The target is protein-L-isoaspartate carboxylmethyltransferase.

Target sequence: MPFRTKELLEEWVAEFEPQTGGTIAIDVLRHDDGPGSDTGLIVVRLGRATTDVYLQPVRAGEACWEVHFNAREEHLVLDPAGVSELARELDKAVALCDFLAQKSADHIASH

Starting nanobody, numbered sequentially: QVQLVESGGGLVQTGGSLRLSCAASGRTSIIRIMGWFRQAPGKEREFVSSIIWSSGSTFYANSVKGRFTISRDNAKNTVYLQMNSLKAEDTAVYYCAASDYNINIFSTEDFYKYWGQGTQVTVSS

Here is the predicted structure of the unmutated complex.
């Protein structure tokens, strides 16, 4: 049973966060798409862009993760410093995504 | 800190109408989405409706589409739930909720960080 529950993802995020020096805002939310599905969702708060992205597995039962950017209703306008900060936040989101993929692969192999 | 206060609950006959209000106060500038949930006796709390603060876009649970309308008054930091064609199964405690997340996930309770204390709606035959 390879479900990635909210509680399991909280454990993985807690393991990851020291690697960032605590510089990225990561929340784990309960999100249940029905029986037999993963029940956790990861939200990364992009403070400079005043937006959030969420991470979820590419498919149920698979180790790969993807980052979702919602459609915007208005332009995102940032000065160069804001763009630089967003780039740093996105680099950490990539690292988190890779970390979650590795934890997922190990979890699936041992369950 | 955001505070939410519901009003407008009460007793109404089947087929009747009721309008709920939810006034937001405190740090209201951080609110991105407001919504309504309800909890019937012995059941889990369920999503009813939500509205995106900036665009006015609205979302509804299938069970209330066509009967309920969510709206907002920008000047009063207030959202409304107009409930028409009420049925016995609409009997529940109705909760106002608010979120500062800027993502299109609106039916999950964890998405909402701020909650009112609830107002009772009772639909009798």
């Amino acid at each position: 049973m390879p479900f990635r529950t909210k509680e399991l993802l909280e454990e993985w995020v807690a393991e990851f966060e020291p690697q960032t020096g605590g510089t990225i805002a990561i929340d784990v939310l309960r999100h249940d798409d029905g029986p037999g599905s993963d029940t956790g969702l990861i939200v990364v708060r992009l403070g400079r862009a005043t937006t959030d992205v969420y991470l979820q597995p590419v498919r149920a039962g698979e180790a790969c993760w993807e980052v979702h950017f919602n459609a915007r209703e208005e332009h995102l306008v940032l000065d160069p410093a804001g763009v630089s900060e967003l780039a740093r936040e996105l680099d950490k989101a990539v690292a988190l995504c890779d970390f979650l993929a590795q934890k997922s692969a190990d979890h699936i192999a041992s369950h | 800190q955001v505070q939410l206060v519901e009003s407008g609950g009460g007793l109404v006959q089947t087929g009747g109408s009721l309008r709920l209000s939810c006034a937001a106060s405190g740090r209201t500038s951080i609110i991105r989405i407001m919504g309504w949930f309800r909890q019937a006796p012995g059941k889990e709390r369920e999503f009813v409706s939500s509205i995106i603060w900036s665009s006015g876009s609205t979302f509804y649970a299938n069970s209330v589409k066509g009967r309920f309308t969510i709206s907002r008054d920008n000047a009063k930091n207030t959202v409304y739930l107009q409930m028409n064609s009420l049925k016995a199964e609409d009997t529940a405690v109705y909760y106002c909720a608010a979120s500062d997340y800027n993502i299109n996930i609106f039916s999950t309770e964890d998405f909402y960080k701020y909650w009112g204390q609830g107002t009772q709606v009772t639909v009798s035959s």

All structures and binding outcomes here are computed predictions, not measurements.

The first design makes two mutations in the binder's CDR3 loop, Y101H+N102L. Tyr101 hydrogen-bonds to the target's Asp27 and lies against Leu29, Val43 and Arg45, while Asn102 hydrogen-bonds to target Thr50 and Asp52. Predicted affinity is far lower than at the start, with no reliable binding pose. Histidine may cover the tyrosine's patch poorly, but either mutation could be responsible.

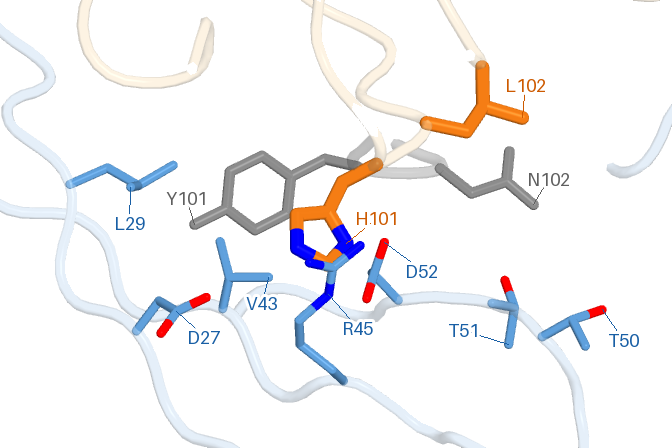
Y101H+N102L overlaid on the earlier pose, with old side chains gray, new ones orange and target residues, including Asp27 and Asp52, blue. These views use one predicted model apiece and draw its polar contacts as dashes; the text counts only contacts that most of the models share.

Next comes S54G+I105L. In CDR2, Ser54 grazes the target's Glu73; in CDR3, Ile105 rests against target His31, Leu41 and Tyr54. Predicted affinity is higher, making this the best design so far. Gly54 has no lasting contact and Leu105 touches only Leu41. The binder's Thr108 gains packing against His31, while its Asn104 loses packing against target Asn70. These contacts don't readily explain the gain.

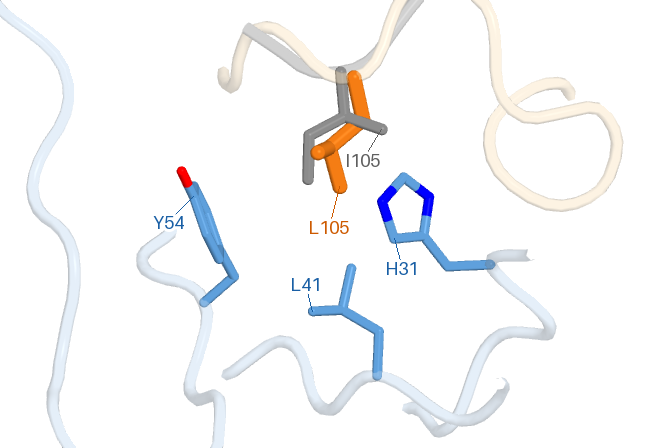
I105L beside target His31, Leu41 and Tyr54.

Building on that, D100S+Y101S replaces Asp100, which forms a salt bridge and a backbone hydrogen bond with target Arg45, and Tyr101, the partner of target Asp27. Predicted affinity drops sharply, and no convincing pose emerges. Serine offers neither a negative charge nor a broad ring, so both losses plausibly matter.

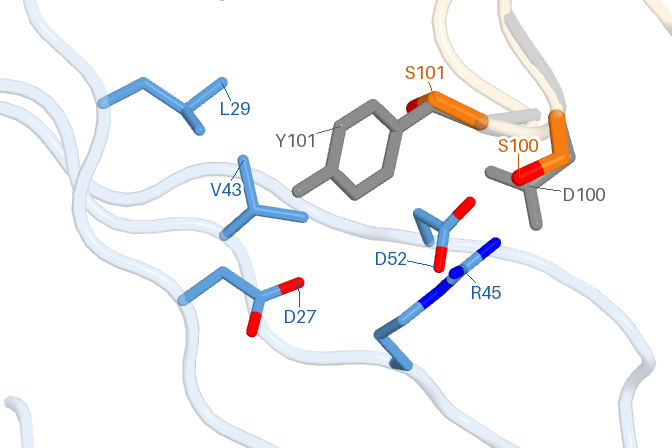
D100S+Y101S superimposed on the earlier pose near target Asp27, Leu29, Val43 and Arg45.

D100S+Y101R changes the same partners of target Arg45 and Asp27. Again predicted affinity is much lower, without a dependable pose. Arginine could in principle pair with Asp27, but it would bring positive charge near Arg45 just as the compensating aspartate disappears.

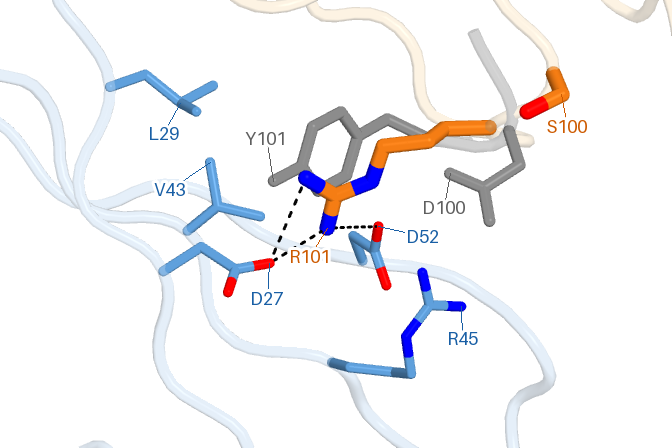
D100S+Y101R with target Asp27, Arg45 and Asp52.

In Y101L+L105P, the binder trades the ring lying on target Leu29, Val43 and Arg45, and the leucine touching target Leu41. The result is far lower predicted affinity and an uncertain placement. Leucine cannot reproduce tyrosine's hydrogen bond, and proline may distort the loop.

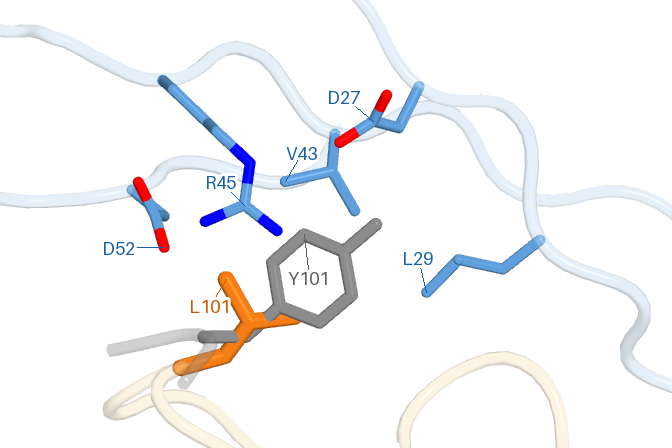
Y101L among target Asp27, Leu29, Val43 and Arg45.

D100S+N102L alters the salt bridge to target Arg45 and the asparagine contacting target Thr50, Thr51 and Asp52. Predicted affinity falls steeply, leaving no trustworthy pose. Tyr101 is evidently not enough: at least one of its polar neighbours seems to matter too.

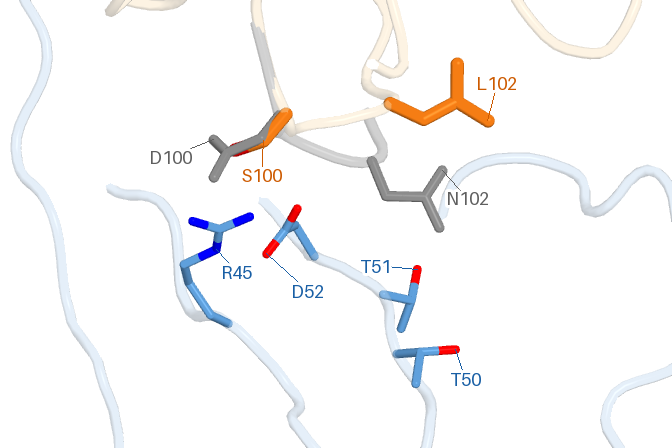
D100S+N102L laid over the earlier pose, with target Arg45, Thr50, Thr51 and Asp52.

I33Y+S55G moves to the other loops. Ile33 in CDR1 has no stable target contact, and Ser55 in CDR2 hydrogen-bonds to target Glu73. Predicted affinity rises, and both mutations are carried forward. Gly55 now bonds to Glu73 through its backbone, while Tyr33 makes no consistent contact. An effect on loop shape is possible, but the contacts leave the cause open.

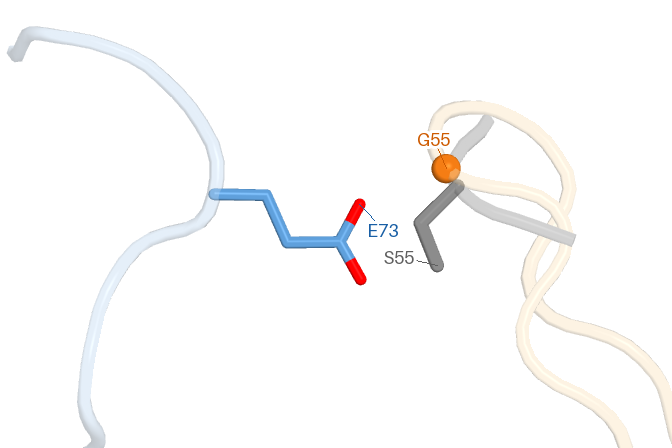
S55G next to target Glu73.

R32K+G55S changes CDR1's Arg32, which brushes target Ala49, and reverts the glycine bonded to target Glu73. Predicted affinity is about the same, so neither mutation is kept. Lys32 has no persistent contact and Ser55 only skims Glu73. Unless the mutations offset each other, the glycine's backbone bond probably adds little.

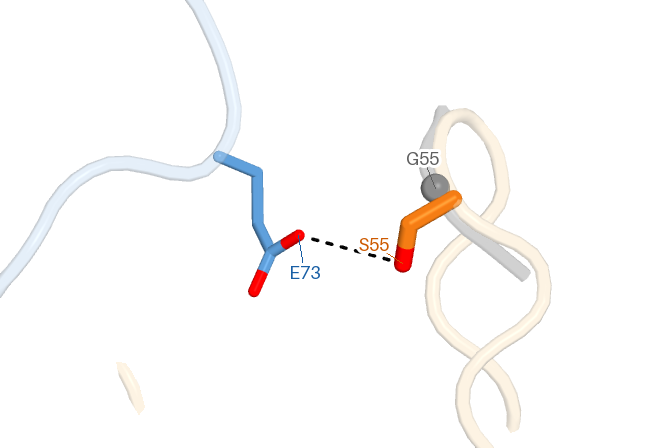
G55S next to target Glu73.

Back in CDR3, N104H+D110W replaces Asn104, in light contact with target Asn70, and Asp110, which pairs with target Lys6, leans on Leu29 and Arg30, and hydrogen-bonds to Arg30's backbone. This design has far lower predicted affinity and no credible pose. Bulky tryptophan may fit badly in the aspartate's polar site, though His104 could contribute.

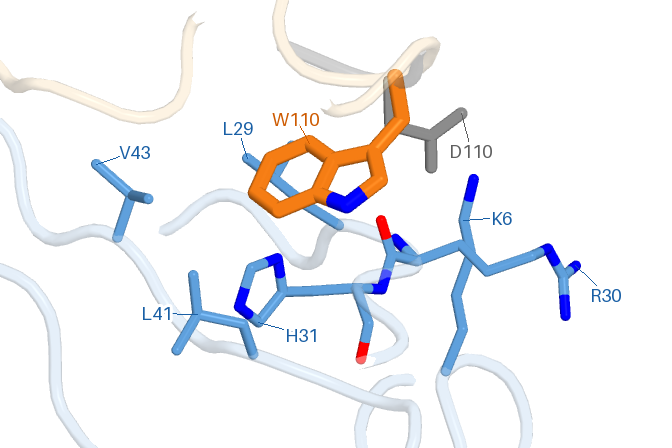
D110W placed on the earlier pose near target Lys6, Leu29 and Arg30.

R32V+Y101W swaps the arginine at the edge of target Ala49 and the tyrosine bonded to target Asp27. Predicted affinity is much lower, and the binder cannot be placed with confidence. Since Arg32 hardly engages the target, the likelier cause is tryptophan, with its larger ring and missing hydroxyl.

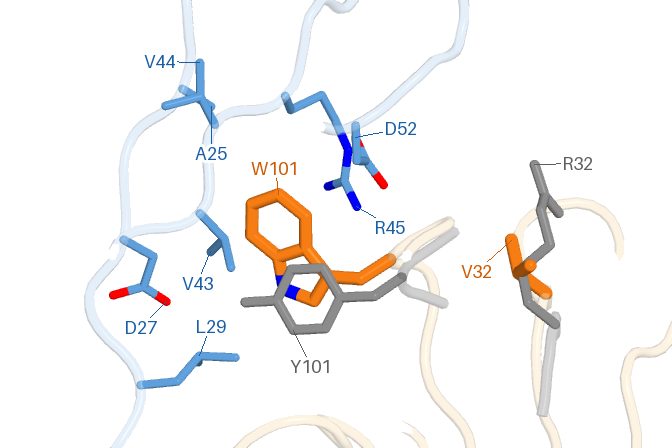
R32V+Y101W with target Asp27, Leu29, Val43 and Arg45.

Y101F removes just the hydroxyl that Tyr101 offers to target Asp27. Predicted affinity is lower. Phe101 still lies against target Asp27, Leu29, Val43 and Arg45, but the hydrogen bond is gone. This clean comparison suggests that the bond adds something beyond the ring's packing.

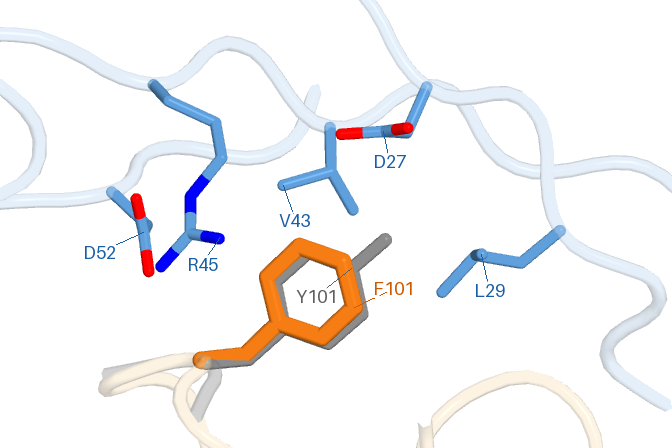
Y101F against target Asp27, Leu29, Val43 and Arg45.

F111L changes a CDR3 phenylalanine that only glances off target Leu29. Predicted affinity is higher, and this becomes the best design so far. Leu111 nestles against Leu29. Elsewhere, binder Ser57 gains a hydrogen bond to target Glu73, and binder Ile103 and Asn104 gain packing against target Tyr54 and Asn70, respectively. The smaller hydrophobic side chain may let the whole binding face sit more snugly.

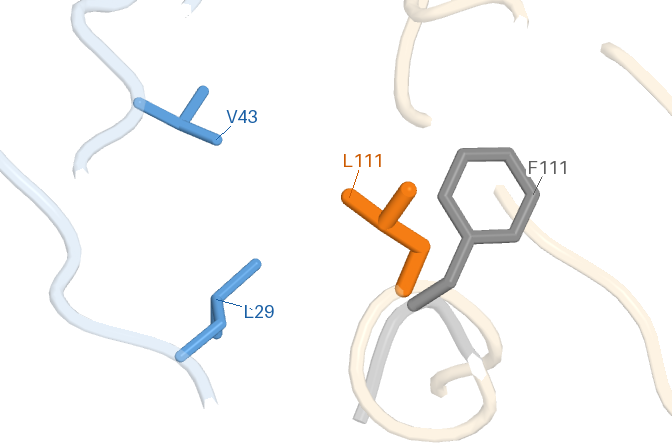
F111L beside target Leu29 and Val43.

N102D puts a charge on a residue that now touches target Asp52 and shares a backbone hydrogen bond with it. Predicted affinity is essentially unchanged, and Asn102 stays. Asp102 keeps those contacts, adding a hydrogen bond to target Thr51 and a salt bridge to target Arg72. The cost of burying an acid beside Asp52 may cancel the benefit.

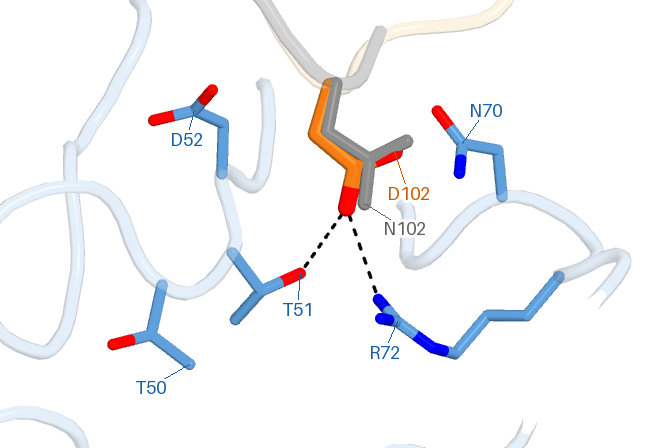
N102D among target Thr51, Asp52 and Arg72.

D100R+D110N replaces two acids: Asp100, paired with target Arg45, and Asp110, which at this stage contacts target Leu29 and Arg30 without bridging to Lys6. Far lower predicted affinity follows, with no clear pose. Repulsion between the new arginine and Arg45 is a likely cause, although the mutations aren't separated.

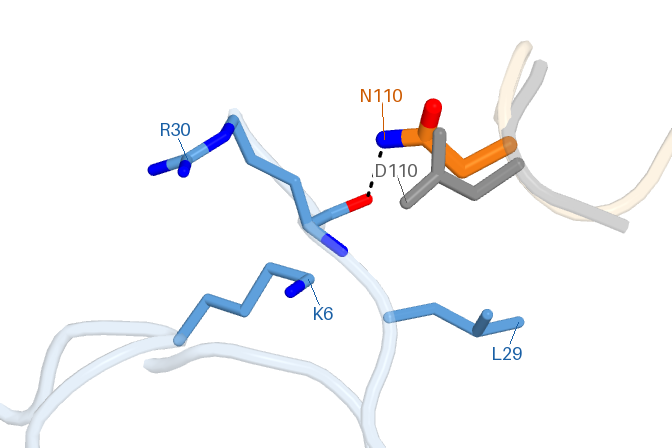
D110N near target Lys6, Leu29 and Arg30.

G55K+D110W changes the glycine bonded to target Glu73 and the aspartate bonded to target Arg30's backbone. Predicted affinity is far lower. Lys55 rests on Glu73 and Trp110 on Arg30, but both hydrogen bonds vanish, as does one from binder Asn104 to target Ala71. Both designs containing Trp110 fare poorly, which casts suspicion on it without isolating it.

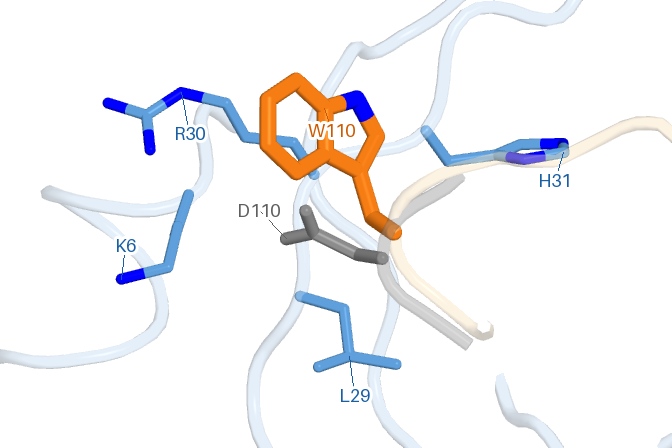
D110W with target Lys6, Leu29, Arg30 and His31.

Y101S, on its own, shortens the side chain spanning target Asp27, Leu29, Val43 and Arg45. Predicted affinity plunges, and no reliable pose remains. Serine has a hydroxyl but presumably cannot reach Asp27. The loss exceeds that with phenylalanine, suggesting that the ring's packing matters as well.

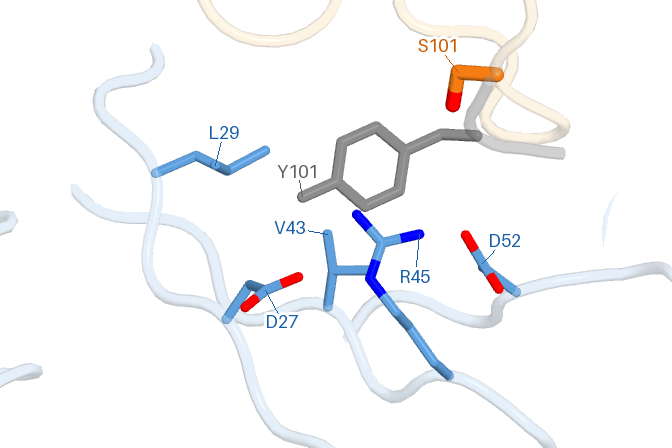
Y101S facing target Asp27, Leu29, Val43 and Arg45.

N104T+T108W replaces Asn104, now hydrogen-bonded to target Asn70 and Ala71, and Thr108, which touches and hydrogen-bonds to target His31. Predicted affinity comes out much lower. Thr104 bonds to Asn70 but not Ala71, and Trp108 lies against His31 and target Leu41 without a hydrogen bond. Added bulk seems a poor substitute for these polar contacts, though either mutation could dominate.

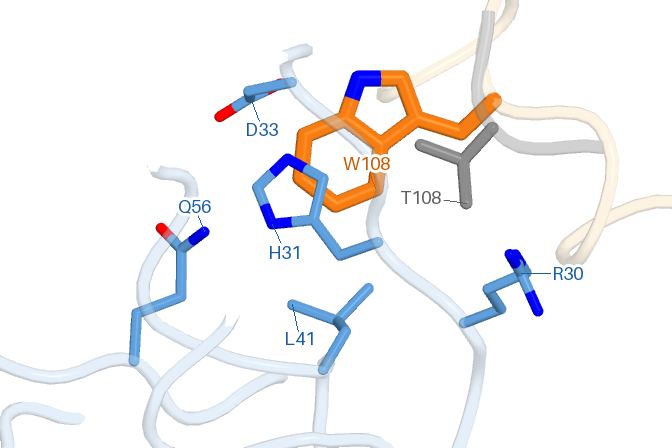
T108W beside target His31 and Leu41.

The best design overall carries I33Y+S54G+S55G+I105L+F111L. Its predicted affinity is far higher than the starting nanobody's, and its interface is modelled with moderate confidence.

Final sequence: QVQLVESGGGLVQTGGSLRLSCAASGRTSIIRYMGWFRQAPGKEREFVSSIIWGGGSTFYANSVKGRFTISRDNAKNTVYLQMNSLKAEDTAVYYCAASDYNINLFSTEDLYKYWGQGTQVTVSS

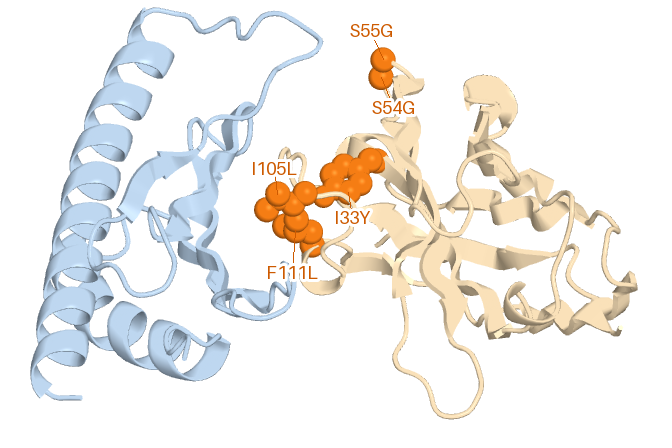
The final complex, with the target pale blue, the binder pale orange and the mutated side chains as orange spheres.

The predictions favor an interface carried by CDR3. The clearest preference is tyrosine at binder position 101, with its ring on target Leu29, Val43 and Arg45 and its hydroxyl at Asp27. Position 102 accepts asparagine or aspartate. Paired mutations more tentatively support small polar residues nearby: Asp100 for target Arg45, Asn104 for target Asn70 and Ala71, Thr108 for target His31, and Asp110 for target Arg30.

Medium-sized hydrophobic side chains complete the modelled fit, with Leu111 on target Leu29, and Ile103 and Leu105 covering target Leu41, Val43 and Tyr54. CDR2 adds hydrogen bonds to target Glu73. The predictions argue against replacing Tyr101 and, less directly, against removing the acid at 100 or putting leucine at 102 or tryptophan at 108 or 110.